# Substitutions in a minibinder against an arrestin-like domain

The target is an arrestin-like N-terminal domain-containing protein from Planctomycetota.

Target sequence: MIRLIGLQPTYMPGDSLEFEYRVANVDRGSIVAVECSVCWITEGKGTEDLGVHFFQRLAGDSLAAIDWSIAQKISCPLPVSPLSYEGQLLKISWCVRARFFLNDGTELMAQQPFYLGTVTREI

Starting binder sequence: MEREFPFISREEYEELLESFKENLDPEEVEQYKKEVINILRQMPPYERNYLEVILLVLEVYEEER

A model of the two together, with the target as the first chain:
């Protein structure tokens, strides 16, 4: 089980996105690679595309050095664009993903959506 | 006549056009183009962008009517 910790539901452009991930109930020797990304998904009328803002892959020696009893920390600055968008036809959604690839070919994934944009308050 | 589409193969273009034919009403094309353009205006002009591909394929979709 992968857990993402410390993510807020909303961020503003230029914020520093900081979070941790940890894994439990997984044979550590079975992990062959780990990917962590901050990305945005464009969707509309049967189309879908992925934009990647931040990407980290751990494999081989870098993966072997990881102490999985400790949550793994990520910090990255968020961009000024694209903002989260909820149009009539087109949507842009931001999320964090953590993917664990196991030696039997299976993949574990955790995903946490967040909103990137300005907050407008009207009274 | 075929259009030149940077960033994608002919197969990818044809799949996207087919998806629009299946899921997008002709009446919605103008609104979809407006939404794509709104988002593109907030983005750096030198990046390769799926939204630019969508805009080009929408223009082809319109022309085939």
């Amino acid at each position: 089980m992968i857990r993402l910790i410390g993510l807020q539901p909303t961020y503003m452009p230029g914020d520093s996105l900081e979070f941790e991930y940890r894994v439990a109930n997984v044979d550590r020797g079975s992990i062959v690679a780990v990917e962590c990304s901050v990305c945005w998904i464009t969707e509309g009328k049967g189309t879908e595309d992925l934009g990647v803002h931040f990407f980290q892959r751990l494999a081989g020696d870098s993966l072997a050095a990881i102490d999985w009893s400790i949550a793994q920390k990520i910090s990255c600055p968020l961009p000024v664009s694209p903002l989260s968008y909820e149009g009539q036809l087109l949507k842009i959604s931001w999320c964090v993903r953590a993917r664990f690839f196991l030696n039997d070919g299976t993949e574990l994934m955790a995903q946490q959506p967040f909103y990137l944009g300005t907050v407008t308050r009207e009274i | 006549m075929e259009r030149e589409f940077p960033f994608i193969s002919r197969e990818e273009y044809e799949e996207l056009l087919e998806s629009f034919k299946e899921n997008l009403d002709p009446e919605e094309v103008e609104q979809y183009k407006k939404e794509v353009i709104n988002i593109l205006r907030q983005m750096p002009p030198y990046e390769r962008n799926y939204l630019e591909v969508i805009l080009l394929v929408l223009e082809v979709y319109e022309e085939e009517r």

All structures and binding outcomes here are computed predictions, not measurements.

## Mutant 1: S19F

S19F ranks worse than the starting design, which serves as the reference until a mutant beats it. In the binder's first helix, S19 hydrogen-bonds to the backbone of target loop residues K45 and G46. Phenylalanine has no hydroxyl to make those bonds, and its ring may be too bulky so close to the loop. The mutant cannot be placed on the target with confidence, so this is an inference from the old contacts.

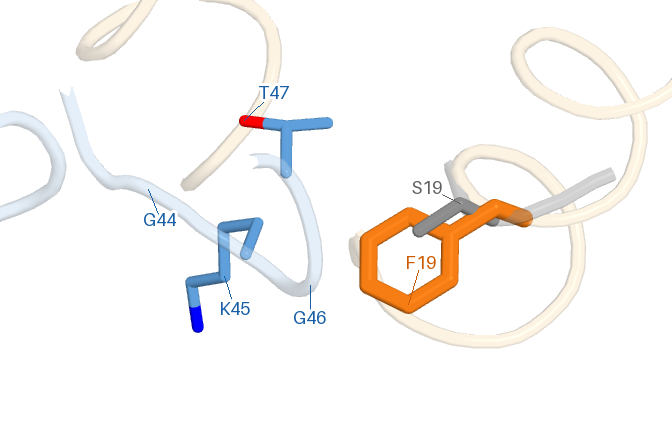
S19F overlaid on the reference pose near target G44, K45, G46 and T47, with the old side chain gray, the new one orange and target residues blue. Dashes in these pictures mark polar contacts in a single prediction; the text follows the consensus of the predictions, so the two can differ.

## Mutant 2: N38E

With N38E, predicted affinity is essentially unchanged. Binder N38, in helix 2, only grazes target Y85, whereas glutamate reaches farther and hydrogen-bonds to it. Binder Y32 also picks up contact with target G44. The new bond may do little more than replace bonds to water, and the substitution is not kept.

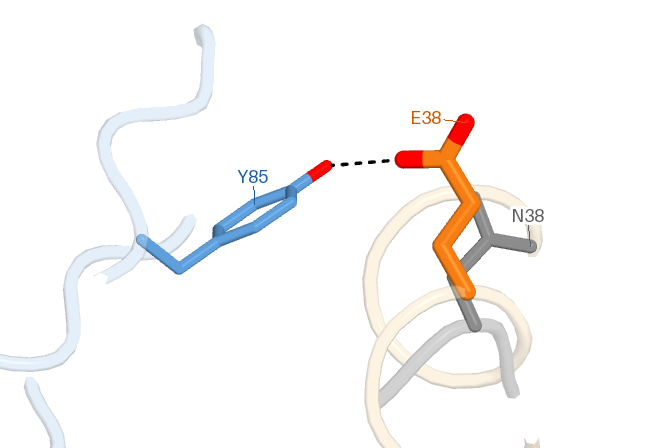
N38E beside target Y85.

## Mutant 3: R48A

R48A comes out about level with the reference. Neither arginine nor alanine at this helix 3 position touches the target consistently, so trimming the side chain removes no direct interaction. The reference stays as it is.

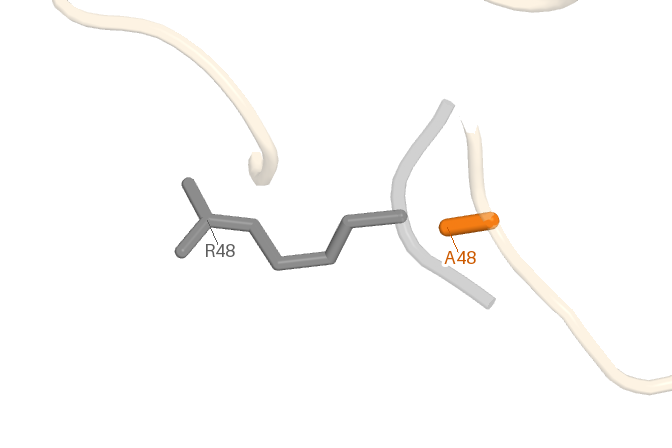
R48A, with no target residue near enough to draw.

## Mutant 4: F20R+E35Y+L51A

F20R+E35Y+L51A ranks far worse and has no reliable binding mode. In the reference, binder F20 rests against target T47, and binder L51 against target L90. Binder E35, in helix 2, lies along the target's Y85–L90 loop and hydrogen-bonds to the backbone of Q88, L89 and L90. Tyrosine is unlikely to reproduce those bonds, but the other substitutions disturb nonpolar contacts, so the blame cannot be assigned to one.

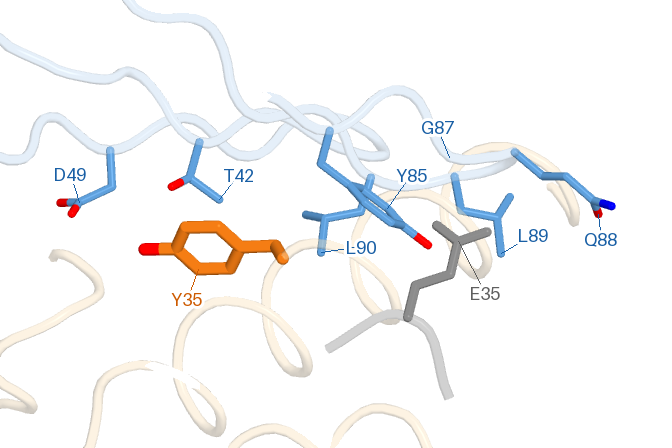
E35Y overlaid on the reference pose, with target T42, D49, Y85 and G87 through L90.

## Mutant 5: E35S

E35S alone is predicted to weaken binding greatly, leaving the binder's placement uncertain. This isolates binder position 35. A carboxylate is well suited to accepting hydrogen bonds from consecutive backbone NH groups, such as those of target Q88, L89 and L90. Serine is polar too, but it is uncharged and probably too short to reach them.

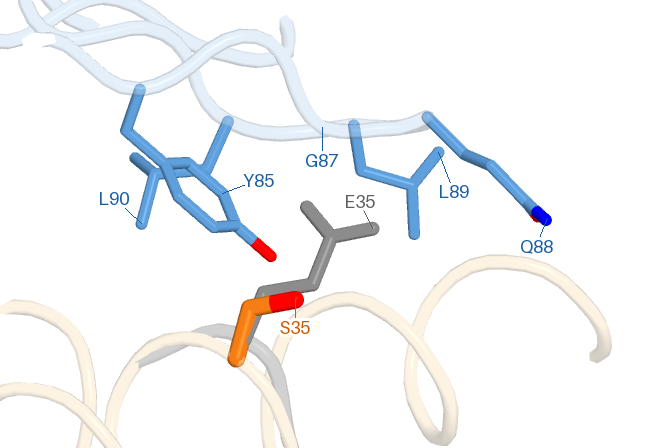
E35S superimposed on the reference pose beside target Y85, G87, Q88, L89 and L90.

## Mutant 6: Y50H

Y50H comes out behind in the prediction. Binder Y50 extends from helix 3 to lie against target strand residues T42 and D49. Histidine's smaller, more polar ring may cover that surface less well, although the modelled complex is too uncertain to show it.

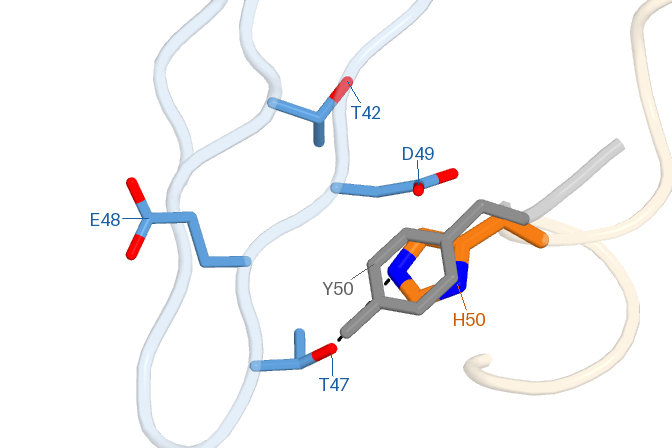
Y50H with target T42, T47, E48 and D49.

## Mutant 7: E28N

Predicted affinity decreases sharply with E28N. In helix 2, binder E28 forms a salt bridge with target K45 and also touches target L89, linking two loops. Asparagine is neutral and shorter, so it gives up the charge pairing and possibly the packing. That would explain why no convincing complex emerges.

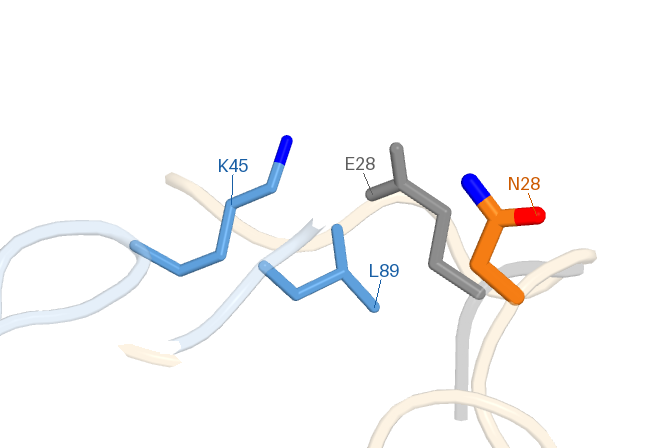
E28N laid onto the reference pose near target K45 and L89.

## Mutant 8: Y32A

Y32A falls far behind the reference. Binder Y32, one helical turn from E28, hydrogen-bonds to the backbone of target G44 while nestling against target K45, L89 and L90. Alanine offers neither the hydroxyl nor the broad ring. It probably leaves a gap between the two loops, and the binder no longer has a dependable placement.

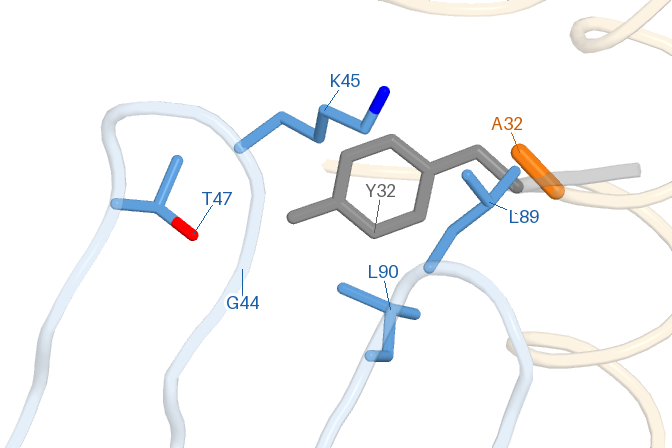
Y32A among target G44, K45, T47, L89 and L90.

## Mutant 9: L24F+I37E+I39L

Together, L24F+I37E+I39L rank far worse. Binder L24, in the loop after helix 1, touches target K45; binder I39 sits against a hydrophobic patch of target Y85, L90 and I92; and binder I37 makes no lasting contact. Altered shape at 24 or 39 could spoil the fit, or a charge at 37 could unsettle the binder's own fold. With no trustworthy complex, these possibilities cannot be separated.

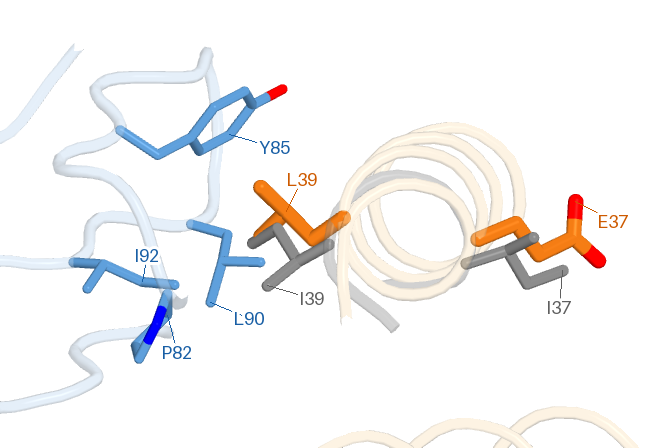
I39L and I37E, with target P82, Y85, L90 and I92.

## Mutant 10: N23T+Y32E+Y50Q

N23T+Y32E+Y50Q is predicted to weaken binding severely, and its bound position is unresolved. The binder loses both tyrosine rings, one lying against target K45, L89 and L90, the other against T42 and D49. The result agrees with Y32A and Y50H, though changing binder N23, which touches target K45, may also contribute.

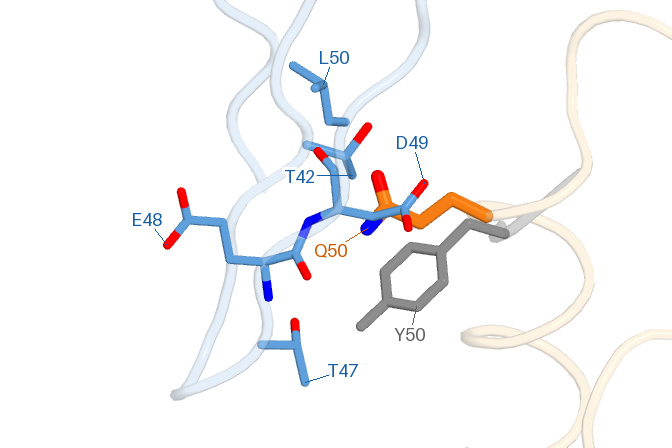
Y50Q overlaid on the reference pose, with target T42, T47, E48, D49 and L50.

## Mutant 11: I39M

I39M ranks about the same as the reference and is not carried forward. Methionine preserves this binder position's contacts with target Y85, L90 and I92 and also reaches L83. The patch apparently accepts another hydrophobic side chain. The extra contact may be offset by the cost of ordering a more flexible residue.

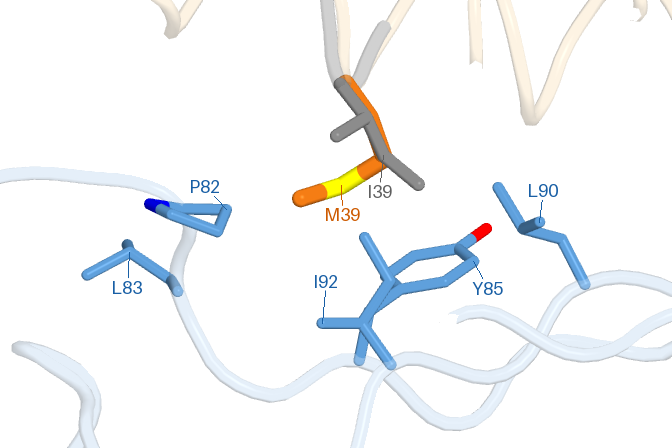
I39M with target P82, L83, Y85, L90 and I92.

## Mutant 12: S19Q+L24E+E35H

A large decrease in predicted affinity follows S19Q+L24E+E35H, with no well-defined complex. Histidine cannot offer the target's Q88–L90 backbone a carboxylate, and E35S suggests that losing it could be enough. However, binder positions 19 and 24 both border target K45, so their substitutions may add to the damage.

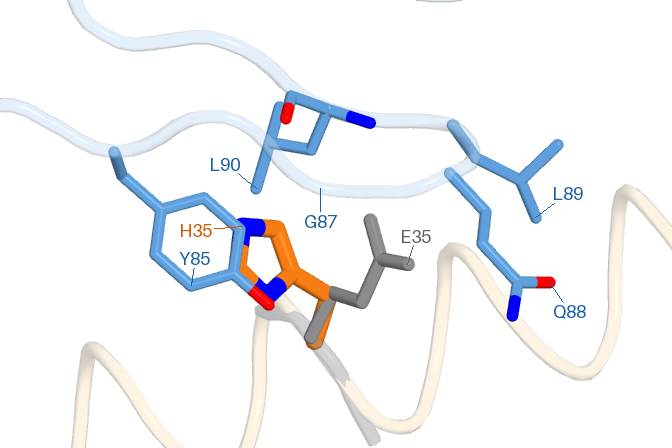
E35H superimposed on the reference pose beside target Y85 and G87 through L90.

## Mutant 13: L24W+E28V+Q31R

L24W+E28V+Q31R comes out far behind in the prediction. Valine removes the binder's salt bridge to target K45, tryptophan adds bulk beside that lysine, and arginine replaces a glutamine that touches target L89. No new contacts can be read reliably. The lost salt bridge is a plausible cause given E28N, but it is not isolated here.

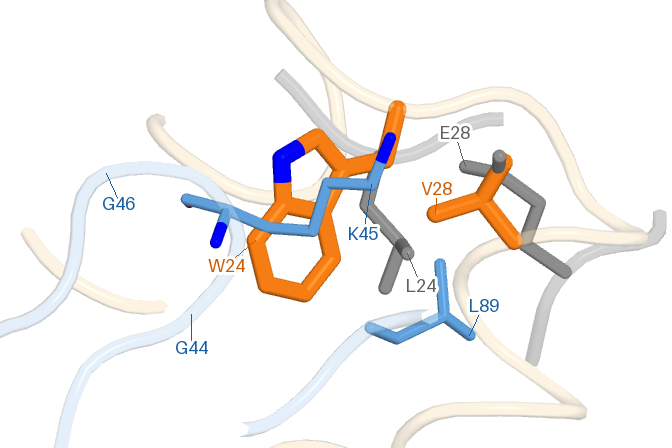
L24W and E28V laid onto the reference pose near target G44, K45, G46 and L89.

## Mutant 14: N38E+E47Q+N49R

N38E+E47Q+N49R ranks better and becomes the reference, with all three substitutions carried forward. Binder E38 again hydrogen-bonds to target Y85. In helix 3, where E47 had no consistent contact, Q47 hydrogen-bonds to both the backbone and side chain of target S81. Binder R49, like the asparagine before it, has no regular partner on the target, while binder Y50 gains a hydrogen bond to the backbone of target E48.

Since N38E alone was neutral, the gain probably involves the helix 3 substitutions. They also make that helix more positive, which might suit the target's acidic E48 and D49, but neither is tested alone.

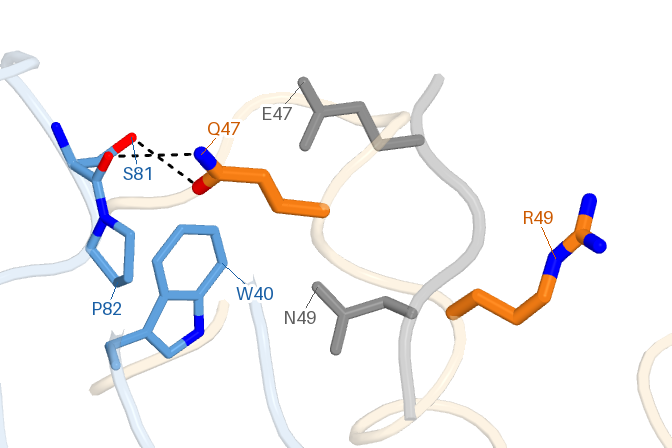
E47Q and N49R, with the old binder laid onto the new pose, and target W40, S81 and P82.

## Mutant 15: L51I

Against the new reference, L51I is predicted to weaken binding greatly. Binder L51 only brushes target T42 and L90, and the mutant has no credible placement, so contacts do not explain a loss this large. Isoleucine branches closer to the backbone and may fit poorly at this point in helix 3.

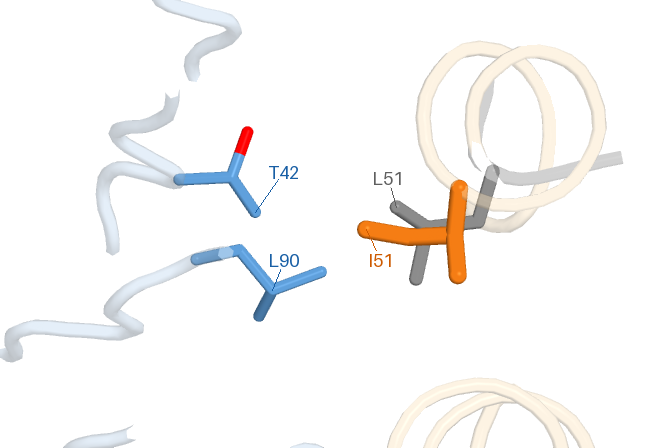
L51I beside target T42 and L90.

## Mutant 16: L24R+E28R+E38F

The combination L24R+E28R+E38F ranks far worse. It replaces the binder's salt-bridging glutamate and puts two positive side chains near target K45, which they would probably repel. Phenylalanine at 38 also cannot keep the hydrogen bond to target Y85. The prediction settles on no clear complex, and each substitution's share is unknown.

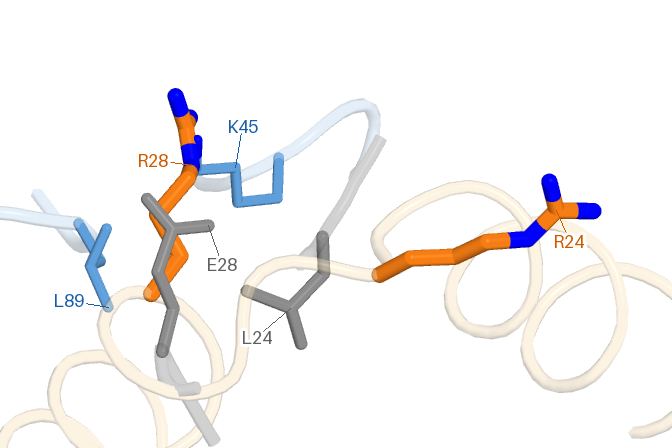
E28R and L24R overlaid on the reference pose near target K45 and L89.

## Mutant 17: L16F+F20I+E28R

Predicted affinity decreases steeply for L16F+F20I+E28R, and the binding mode is uncertain. Binder L16 and F20 both lean on target T47 from helix 1, and their replacements stay hydrophobic but change shape. The charge reversal facing target K45 is a likely contributor, since every mutant lacking binder E28 has fallen far behind.

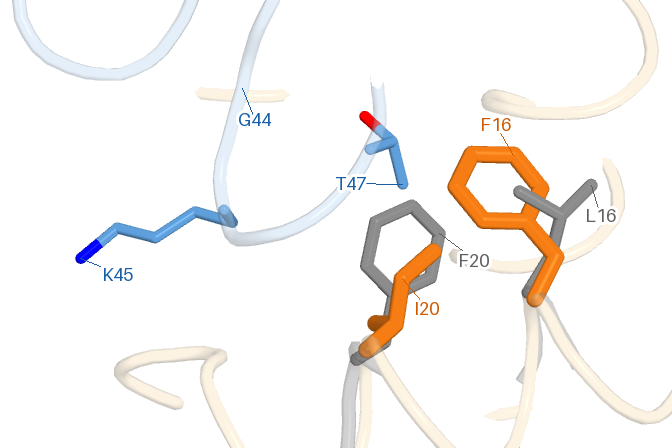
L16F and F20I superimposed on the reference pose near target G44, K45 and T47.

## Mutant 18: L51Y

L51Y is predicted to strengthen binding greatly and becomes the reference. Where leucine only skimmed target T42 and L90, tyrosine hydrogen-bonds to T42 and D49 and lies against D49. Its length and hydroxyl seem to suit these polar strand residues, to which neither a leucine nor an isoleucine side chain can hydrogen-bond.

The rest of the interface adjusts. Binder N23 now touches target G46, binder Y50 touches target T47, and the backbone of binder Q42 bonds to target S81. Meanwhile, binder L16 leaves target T47, and binder S19 loses its bonds to target K45 and G46. Those bonds appear dispensable here, suggesting that bulk was part of the trouble with S19F.

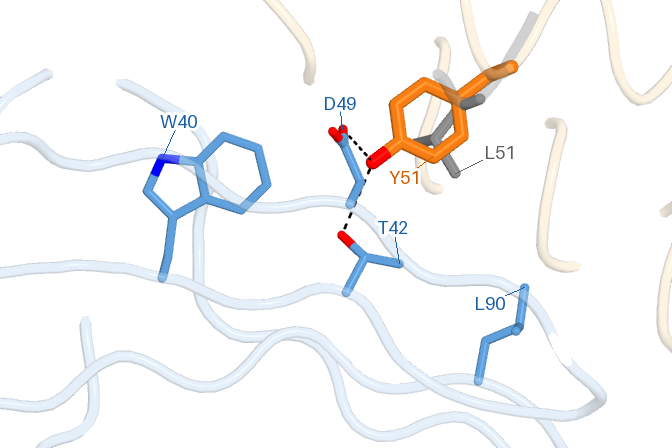
L51Y with target W40, T42, D49 and L90.

## Mutant 19: R48A

On this reference, R48A ranks far worse and is not kept, although it was neutral in the starting design. Binder position 48 still has no consistent target contact with either side chain. Elsewhere, the backbone of binder Q42 loses its bond to target S81, while binder Y32 gains contact with target L89. Arginine may support this arrangement indirectly, but such small shifts do not clearly explain the size of the loss.

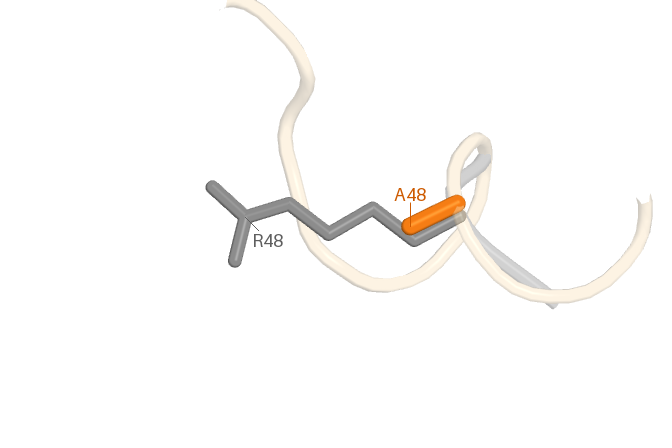
R48A, with no target residue within drawing range.

## The resulting design

The best design is mutant 18, carrying N38E+E47Q+N49R+L51Y. It ranks far better than the start, and its interface is predicted with confidence.

Final binder sequence: MEREFPFISREEYEELLESFKENLDPEEVEQYKKEVIEILRQMPPYQRRYYEVILLVLEVYEEER

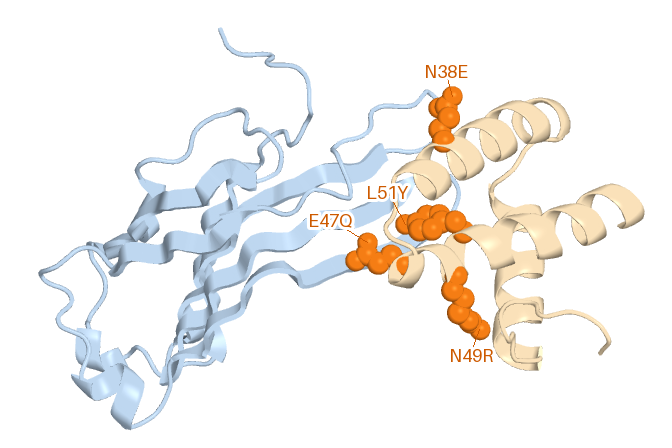
The whole final complex, with the target pale blue, the binder pale orange and the side chains that differ from the start as orange spheres.

## What this target wants from a binder

The predictions favor three anchors on binder helix 2: glutamate at 28 to pair with target K45, glutamate at 35 to hold the Q88–L90 backbone, and tyrosine at 32 between them. In the final model, that tyrosine lies against target K45 and L90 and hydrogen-bonds to T47. Binder position 39 suits a hydrophobic residue facing target Y85, L90 and I92, with isoleucine and methionine performing alike.

On helix 3, they favor tyrosines at 50 and 51, combining ring contact with hydrogen bonds to target T42, D49 and the E48 backbone. L51Y is the only substitution that improves the ranking by itself. Binder E38, Q47 and R49 are supported as a group. In the final model, binder Q47 and M43 rest against target W40, while binder Q42 engages the target's S81–L83 loop.

The predictions disfavor removing either anchoring carboxylate, shrinking the rings at binder 32 or 50, and placing phenylalanine at 19 or isoleucine at 51. Positive charge near target K45 also looks unfavorable, though it is tested only in combinations. Finally, they favor keeping binder R48: a residue that seems expendable in one design can matter once its neighbors change.